# Nanobody variants against a bacterial thioesterase domain-containing protein

The starting design was a nanobody (VHH) of 119 residues, modelled against strands and neighboring loops of a bacterial thioesterase domain-containing protein. All structures and binding effects here were computed rather than measured, and may be mistaken.

Target sequence: MEKYIFELKMKVRDYECDLQGIVNNANYQHYIEHTRHEFLSSVGVSFAQLHQQGIDPVVARLNMAFKTPLTSGNEFISRLALRKEGIKYVFVQDIYRLPDLKPVIKSTVETVCVVNGRLSDSALFNEIFAPYLNQ

Starting design: EVQLVESGGGVVQPGGSLRLSCAASGFGFKHYFMSWVRQAPGKGPEWVSWISINGFYIFYADSVKGRFTISRDNSKNTLYLQMNSLRPEDTALYYCATDLSDDGEFISSSQGTLVTVSS

Predicted complex (target, then binder):
Amino acid sequence: MEKYIFELKMKVRDYECDLQGIVNNANYQHYIEHTRHEFLSSVGVSFAQLHQQGIDPVVARLNMAFKTPLTSGNEFISRLALRKEGIKYVFVQDIYRLPDLKPVIKSTVETVCVVNGRLSDSALFNEIFAPYLNQ
Amino acid sequence: EVQLVESGGGVVQPGGSLRLSCAASGFGFKHYFMSWVRQAPGKGPEWVSWISINGFYIFYADSVKGRFTISRDNSKNTLYLQMNSLRPEDTALYYCATDLSDDGEFISSSQGTLVTVSS
Repeated sequence: MEKYIFELKMKVRDYECDLQGIVNNANYQHYIEHTRHEFLSSVGVSFAQLHQQGIDPVVARLNMAFKTPLTSGNEFISRLALRKEGIKYVFVQDIYRLPDLKPVIKSTVETVCVVNGRLSDSALFNEIFAPYLNQ
Repeated sequence: EVQLVESGGGVVQPGGSLRLSCAASGFGFKHYFMSWVRQAPGKGPEWVSWISINGFYIFYADSVKGRFTISRDNSKNTLYLQMNSLRPEDTALYYCATDLSDDGEFISSSQGTLVTVSS
């Protein structure tokens, strides 16, 4: 089990489902992207300010395993953990259905920093994320 | 090794109150959901309640909503269950569990604390 550091409750929106009421697989990327943005906001990260400083975080790889599908009206908890692997920040993002906590998806999102057009290890991100990596 | 130690059980009259505690050790308590499960004589286990890592998200079984309150203190690695307006059907062995498994299943220490509601 991952050491989750952030959680967000969400609800399936009607337009995210196919005719059978099953969430389309592509929409799980939207759920986890929203979760990442909420986490970053909670720790004081502003992408606009980073961009002005020439720092651009970029998703390099997404891996997602689909377990139990969500249906229309389901509520779920989107859970997030963070790892550092070399110059990569790896977001471990797993979704669990409510209230039974059945696993819905298991995923990793590998991100890298592009600093002034070059791949780089960002000292600023290392400082911001340090409290969340040493748990 | 993961250890969960329950306390606070006892015998109480209908309408009474009890507060259960679960002291946790051997894992990073603050990173995991915690739950209370009960098992009445002759019945299977029933999820009573669970609480998320930050305490913002909570579930209660319909049979206990409005009477029981789950809480956690991550600084003391302790889980609580405040049980009010107790009824004879709340008589059970109560134990805490944590979601340490990769498949979302909860793990328990199996000791538990007995709650008996009777006149």

Numbering is sequential along each chain and follows no antibody scheme. Binder I53 and Y57 lay along the target strand from I5 to K9, while binder S52, I53 and N54 hydrogen-bonded to target E7. Binder W47, W50, F59 and F106 gathered around the target loop from L98 to L101, and binder F33 reached from that loop to target I77 and R79. Binder D99 formed a salt bridge with target R79, and binder H31, Y32 and D102 met the target's N-terminal segment. This design was the first baseline, the running best against which a trial was compared.

## Trial 1: D to E at position 102

Binder D102, which hydrogen-bonded to the backbone of target M1, was lengthened to E. The edit was predicted to weaken binding greatly, and the baseline stood. The variant could not be placed reliably on the target. Since the charge was unchanged, the extra length may have been the problem.

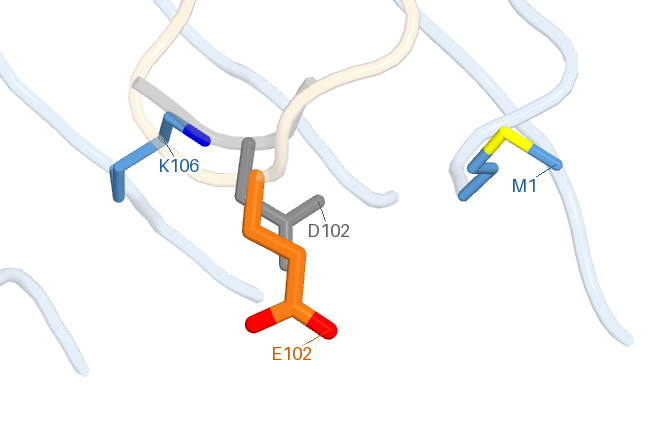
D to E at binder position 102, with the old side chain in gray, the new one in orange, and target M1 and K106 in blue. Here and below, any dashes link polar atoms that lie close in one sampled model; the discussion ignores those that don't recur across predictions.

## Trial 2: F to W at position 33, G to Y at position 55

Binder F33, resting against target I77, R79 and L101, became W, while G55, which grazed target E7, became Y. The result was a far poorer predicted binder and was set aside. No dependable complex emerged. Either larger side chain could have crowded the interface.

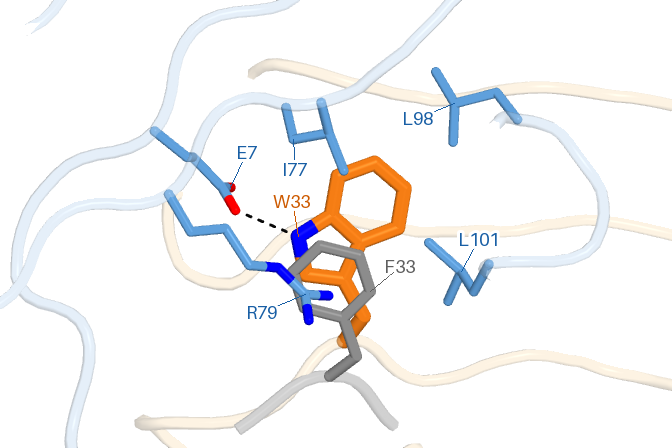
F to W at binder position 33, with target E7, I77, R79, L98 and L101.

## Trial 3: I to G at position 53

Binder I53 lay against target I5 and E7, with its backbone hydrogen-bonded to E7. Replacing it with G was expected to reduce affinity sharply, so I53 stayed. The variant's position was uncertain, but G probably gave up nonpolar contact with the strand and loosened the binder loop.

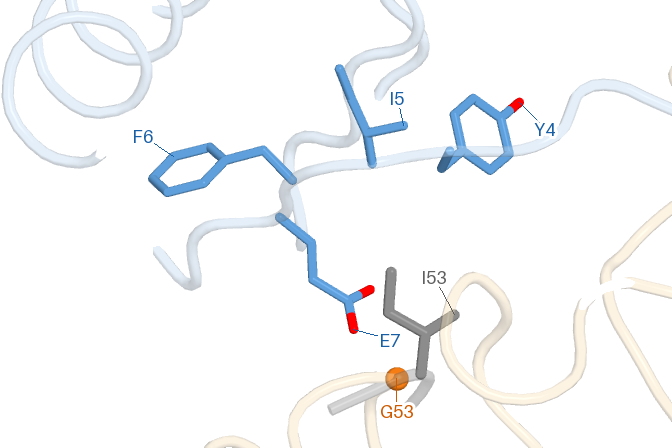
I to G at binder position 53, with target Y4, I5, F6 and E7.

## Trial 4: S to K at position 52, S to D at position 101

Binder S52, a hydrogen-bond partner of target E7, became K, and S101, in faint contact with target M1, became D. The predicted effect was strongly negative, and the baseline held. No clear binding arrangement was found. Although K complements the charge of target E7, it may have been too long for this spot; neither edit was tested alone.

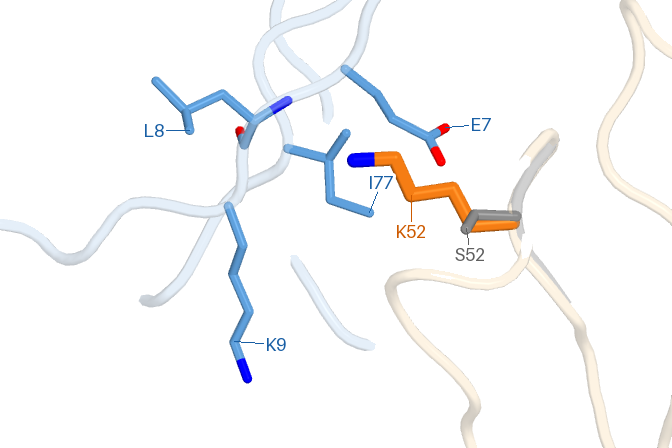
S to K at binder position 52, laid onto the earlier design's pose, with target E7, L8, K9 and I77.

## Trial 5: Y to F at position 32

Binder Y32 leaned on target M1, and the edit to F removed only its hydroxyl. This was predicted to impair binding and was not kept. There was no trustworthy structure to inspect, though the result suggests that a polar group on this ring was useful.

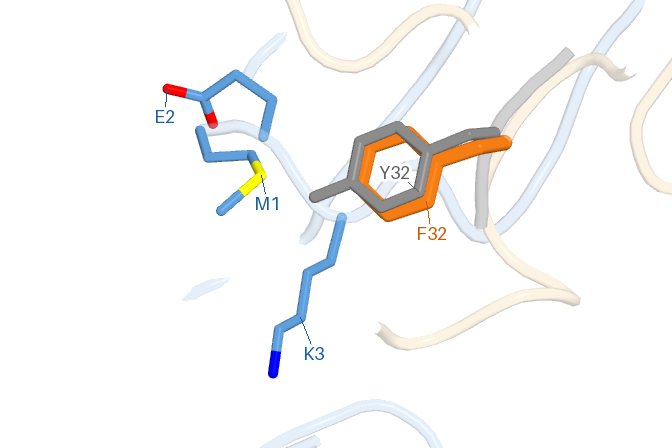
Y to F at binder position 32, with target M1, E2 and K3.

## Trial 6: I to V at position 53, D to I at position 99

Binder I53, on target I5 and E7, was shortened to V. Binder D99, which touched target M1 and paired with target R79, became I. Together they were predicted to weaken binding severely and were dropped. The variant had no settled placement. Losing the salt bridge is a plausible cause, though the smaller residue at position 53 may have contributed.

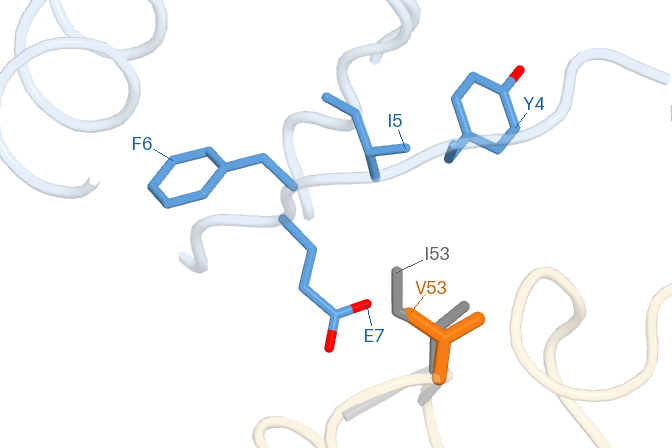
I to V at binder position 53, laid onto the earlier design's pose, with target Y4, I5, F6 and E7.

## Trial 7: K to S at position 30

Binder K30, which only brushed target Q135, became S. The variant was a poorer predicted binder, so K30 remained. Its complex could not be modelled with confidence, and so slight an original contact does not explain the loss.

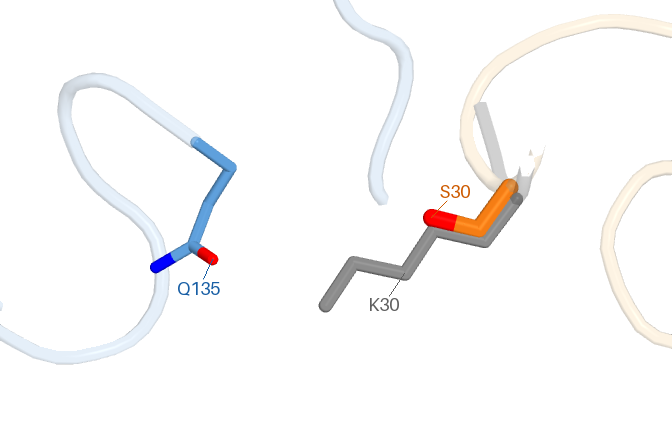
K to S at binder position 30, with target Q135.

## Trial 8: H to L at position 31, W to N at position 50

Binder H31 touched target K3 and Q135 and hydrogen-bonded to the backbone of target Y4. Binder W50 covered target L98, P99 and L101 and hydrogen-bonded to the P99 backbone. Changing them to L and N, respectively, was expected to reduce affinity greatly, and neither edit was retained. No reliable placement resulted. L cannot form side-chain hydrogen bonds and N lacks the broad indole surface, so either could have been responsible.

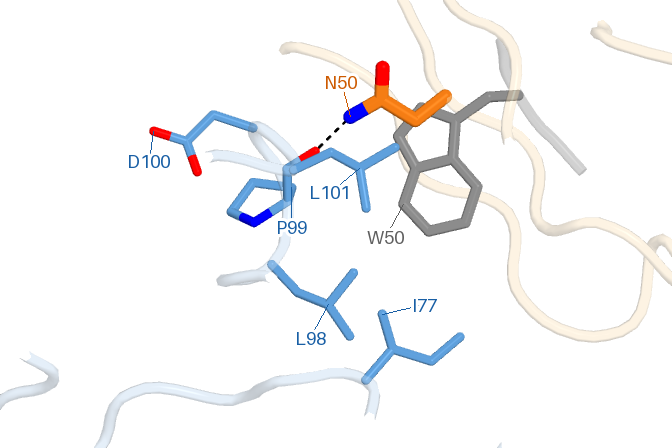
W to N at binder position 50, with target I77 and L98 to L101.

## Trial 9: G to A at position 104

Binder G104, just within reach of target Y96 and L101, gained a methyl group as A. The predicted effect was strongly negative, leaving the baseline unchanged. The binding geometry was unresolved. The position may lack room for a side chain, or need a backbone shape that favors G.

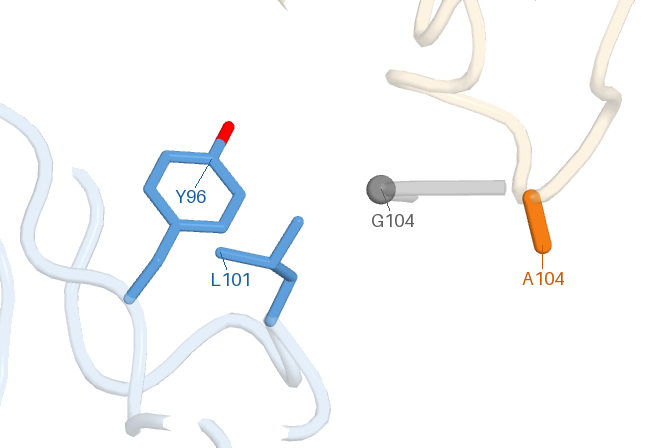
G to A at binder position 104, laid onto the earlier design's pose, with target Y96 and L101.

## Trial 10: Y to H at position 32, L to V at position 100

Binder Y32, resting on target M1, became H, and L100, which scarcely reached the same residue, became V. The pair was predicted to strengthen binding and became the baseline.

Binder H32 still met target M1, while V100 sat against target Y96 and L101. Binder D102 gained contact with target K106 and binder I107 with target M1, while binder F106 left target L101. These shifts suggest that the binder's CDR3 loop settled differently, although the benefit cannot be assigned to either edit alone.

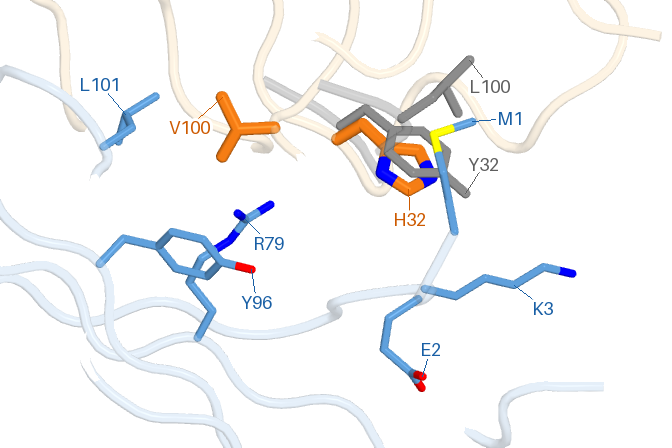
Y to H at binder position 32 and L to V at position 100, with target M1, E2, K3, R79, Y96 and L101.

## Trial 11: F to L at position 33

Binder F33, in contact with target I77, R79 and L101, became L. This edit was expected to enhance affinity and was carried forward.

Of those partners, L33 kept only target L101. Binder I53 gained contact with target F6, while binder S52 lost its hydrogen bond to target E7 and binder Y57 parted from target I77. The contacts alone do not explain the gain; perhaps the smaller side chain let the surfaces fit with less strain.

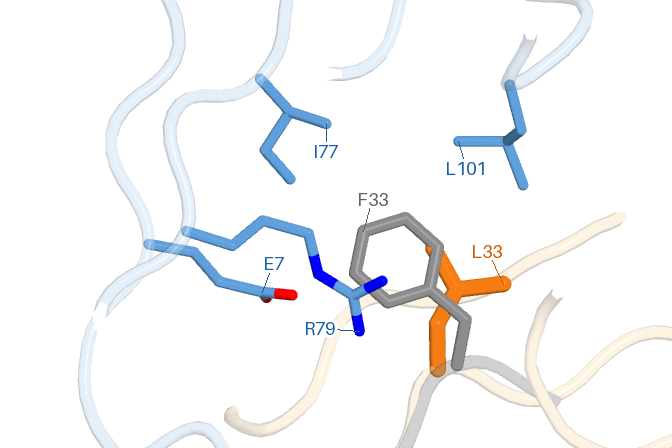
F to L at binder position 33, with target E7, I77, R79 and L101.

## Trial 12: D to S at position 102

In this baseline, binder D102 lay against target K106 and formed a salt bridge with it. Changing it to S left predicted binding about the same, and the baseline kept D.

S102 only skimmed target K67, Y96, P103 and K106. Binder Y57 regained target I77, and the backbone of binder V100 hydrogen-bonded to target Y96. Either these gains offset the lost bridge, or the bridge may have contributed little.

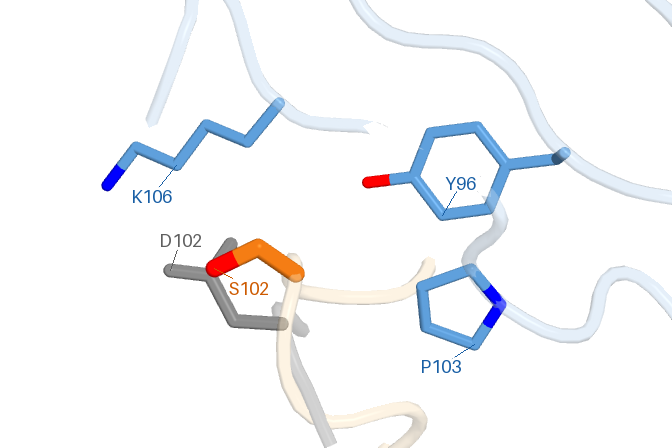
D to S at binder position 102, with target Y96, P103 and K106.

## Trial 13: H to Y at position 31, H to I at position 32

Binder H31, which touched target K3 and hydrogen-bonded to target Y4 and Q135, became Y. Binder H32, on target M1, became I. The combination was predicted to impair binding heavily, so both histidines stayed. The variant found no convincing position. Disturbed hydrogen bonding at position 31 would fit trial 8, and lost polarity at position 32 would fit trial 5, but the two were not separated.

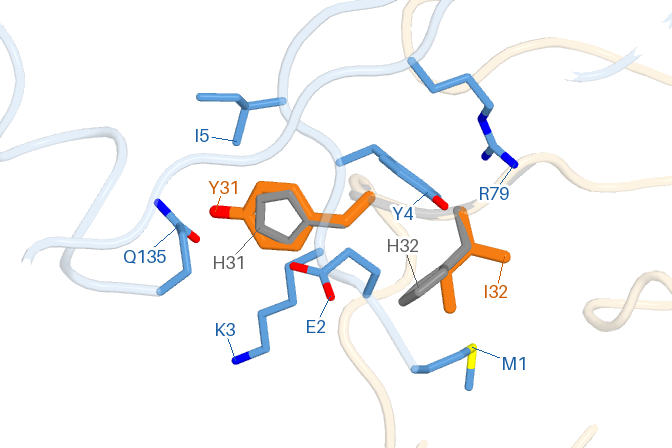
H to Y at binder position 31 and H to I at position 32, laid onto the earlier design's pose, with target M1 to I5, R79 and Q135.

## Trial 14: Y to R at position 57, D to I at position 102

Binder Y57, which spanned target E7, L8 and K9 and hydrogen-bonded to the K9 backbone, became R. Binder D102, paired with target K106, became I. This was a much poorer predicted binder and was discarded. Its placement remained uncertain. R may have lost the ring's fit while bringing positive charge near target K9. Given trial 12, any harm from I102 more likely came from its bulk than from the missing salt bridge.

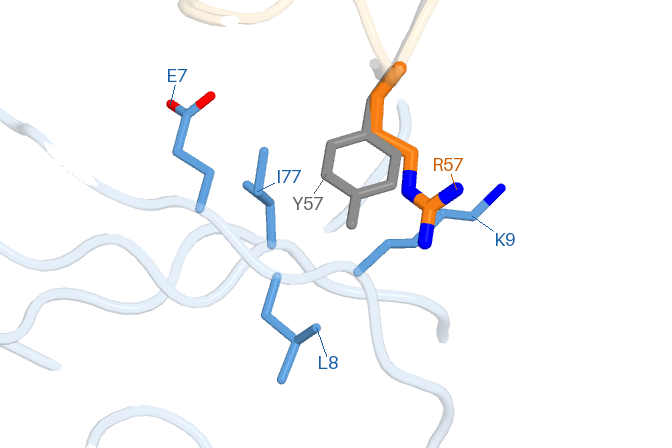
Y to R at binder position 57, laid onto the earlier design's pose, with target E7, L8, K9 and I77.

## Trial 15: F to W at position 59, S to D at position 101

Binder F59, against target P99, became W, and S101, lightly touching target Y96 and P103, became D. The predicted effect was positive, and both edits entered the baseline.

W59 stayed on target P99, and D101 only grazed target Y96. Binder H31 no longer rested on target Q135, nor binder W50 on target P99, though the hydrogen bond to P99 remained. The larger ring may cover proline better, but neither edit was isolated. The acceptance of D101 here points tentatively to K52 as the trouble in trial 4.

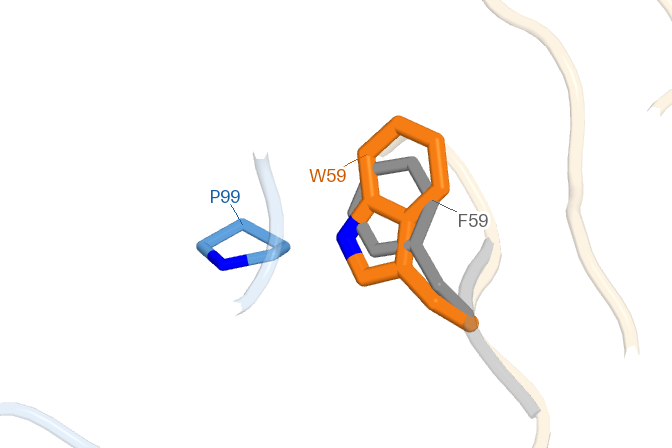
F to W at binder position 59, with target P99.

## The resulting design

The trial 15 variant was the best overall, a far better predicted binder than the start, with a confidently modelled interface. It carried Y to H at position 32, F to L at position 33, F to W at position 59, L to V at position 100 and S to D at position 101.

Final design: EVQLVESGGGVVQPGGSLRLSCAASGFGFKHHLMSWVRQAPGKGPEWVSWISINGFYIWYADSVKGRFTISRDNSKNTLYLQMNSLRPEDTALYYCATDVDDDGEFISSSQGTLVTVSS

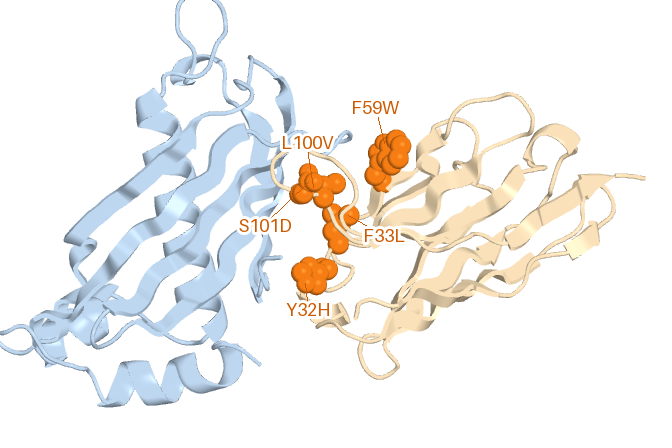
The whole final complex, with the target in pale blue, the binder in pale orange and side chains that differ from the start as orange spheres.

## What this target wants from a binder

Along the target strand from I5 to K9, the predictions favored a branched nonpolar side chain at binder position 53 and a hydrogen-bonding ring, Y, at position 57. Around target Y96 and the L98 to L101 loop, they favored broad aromatics at binder positions 47, 50 and 59, beside the more compact L33 and V100. At the target's N-terminal segment they favored the polar rings of binder H31 and H32, and opposite target R79 an acid, binder D99. Much of this rests on paired edits, and W47 was never varied. At binder position 102, a short polar residue, D or S, sufficed.

The predictions argued against lengthening binder D102, stripping the side chain from I53, adding one to G104, or placing F at position 32 or S at position 30. Less directly, they also disfavored extra bulk at binder positions 33, 52 and 55.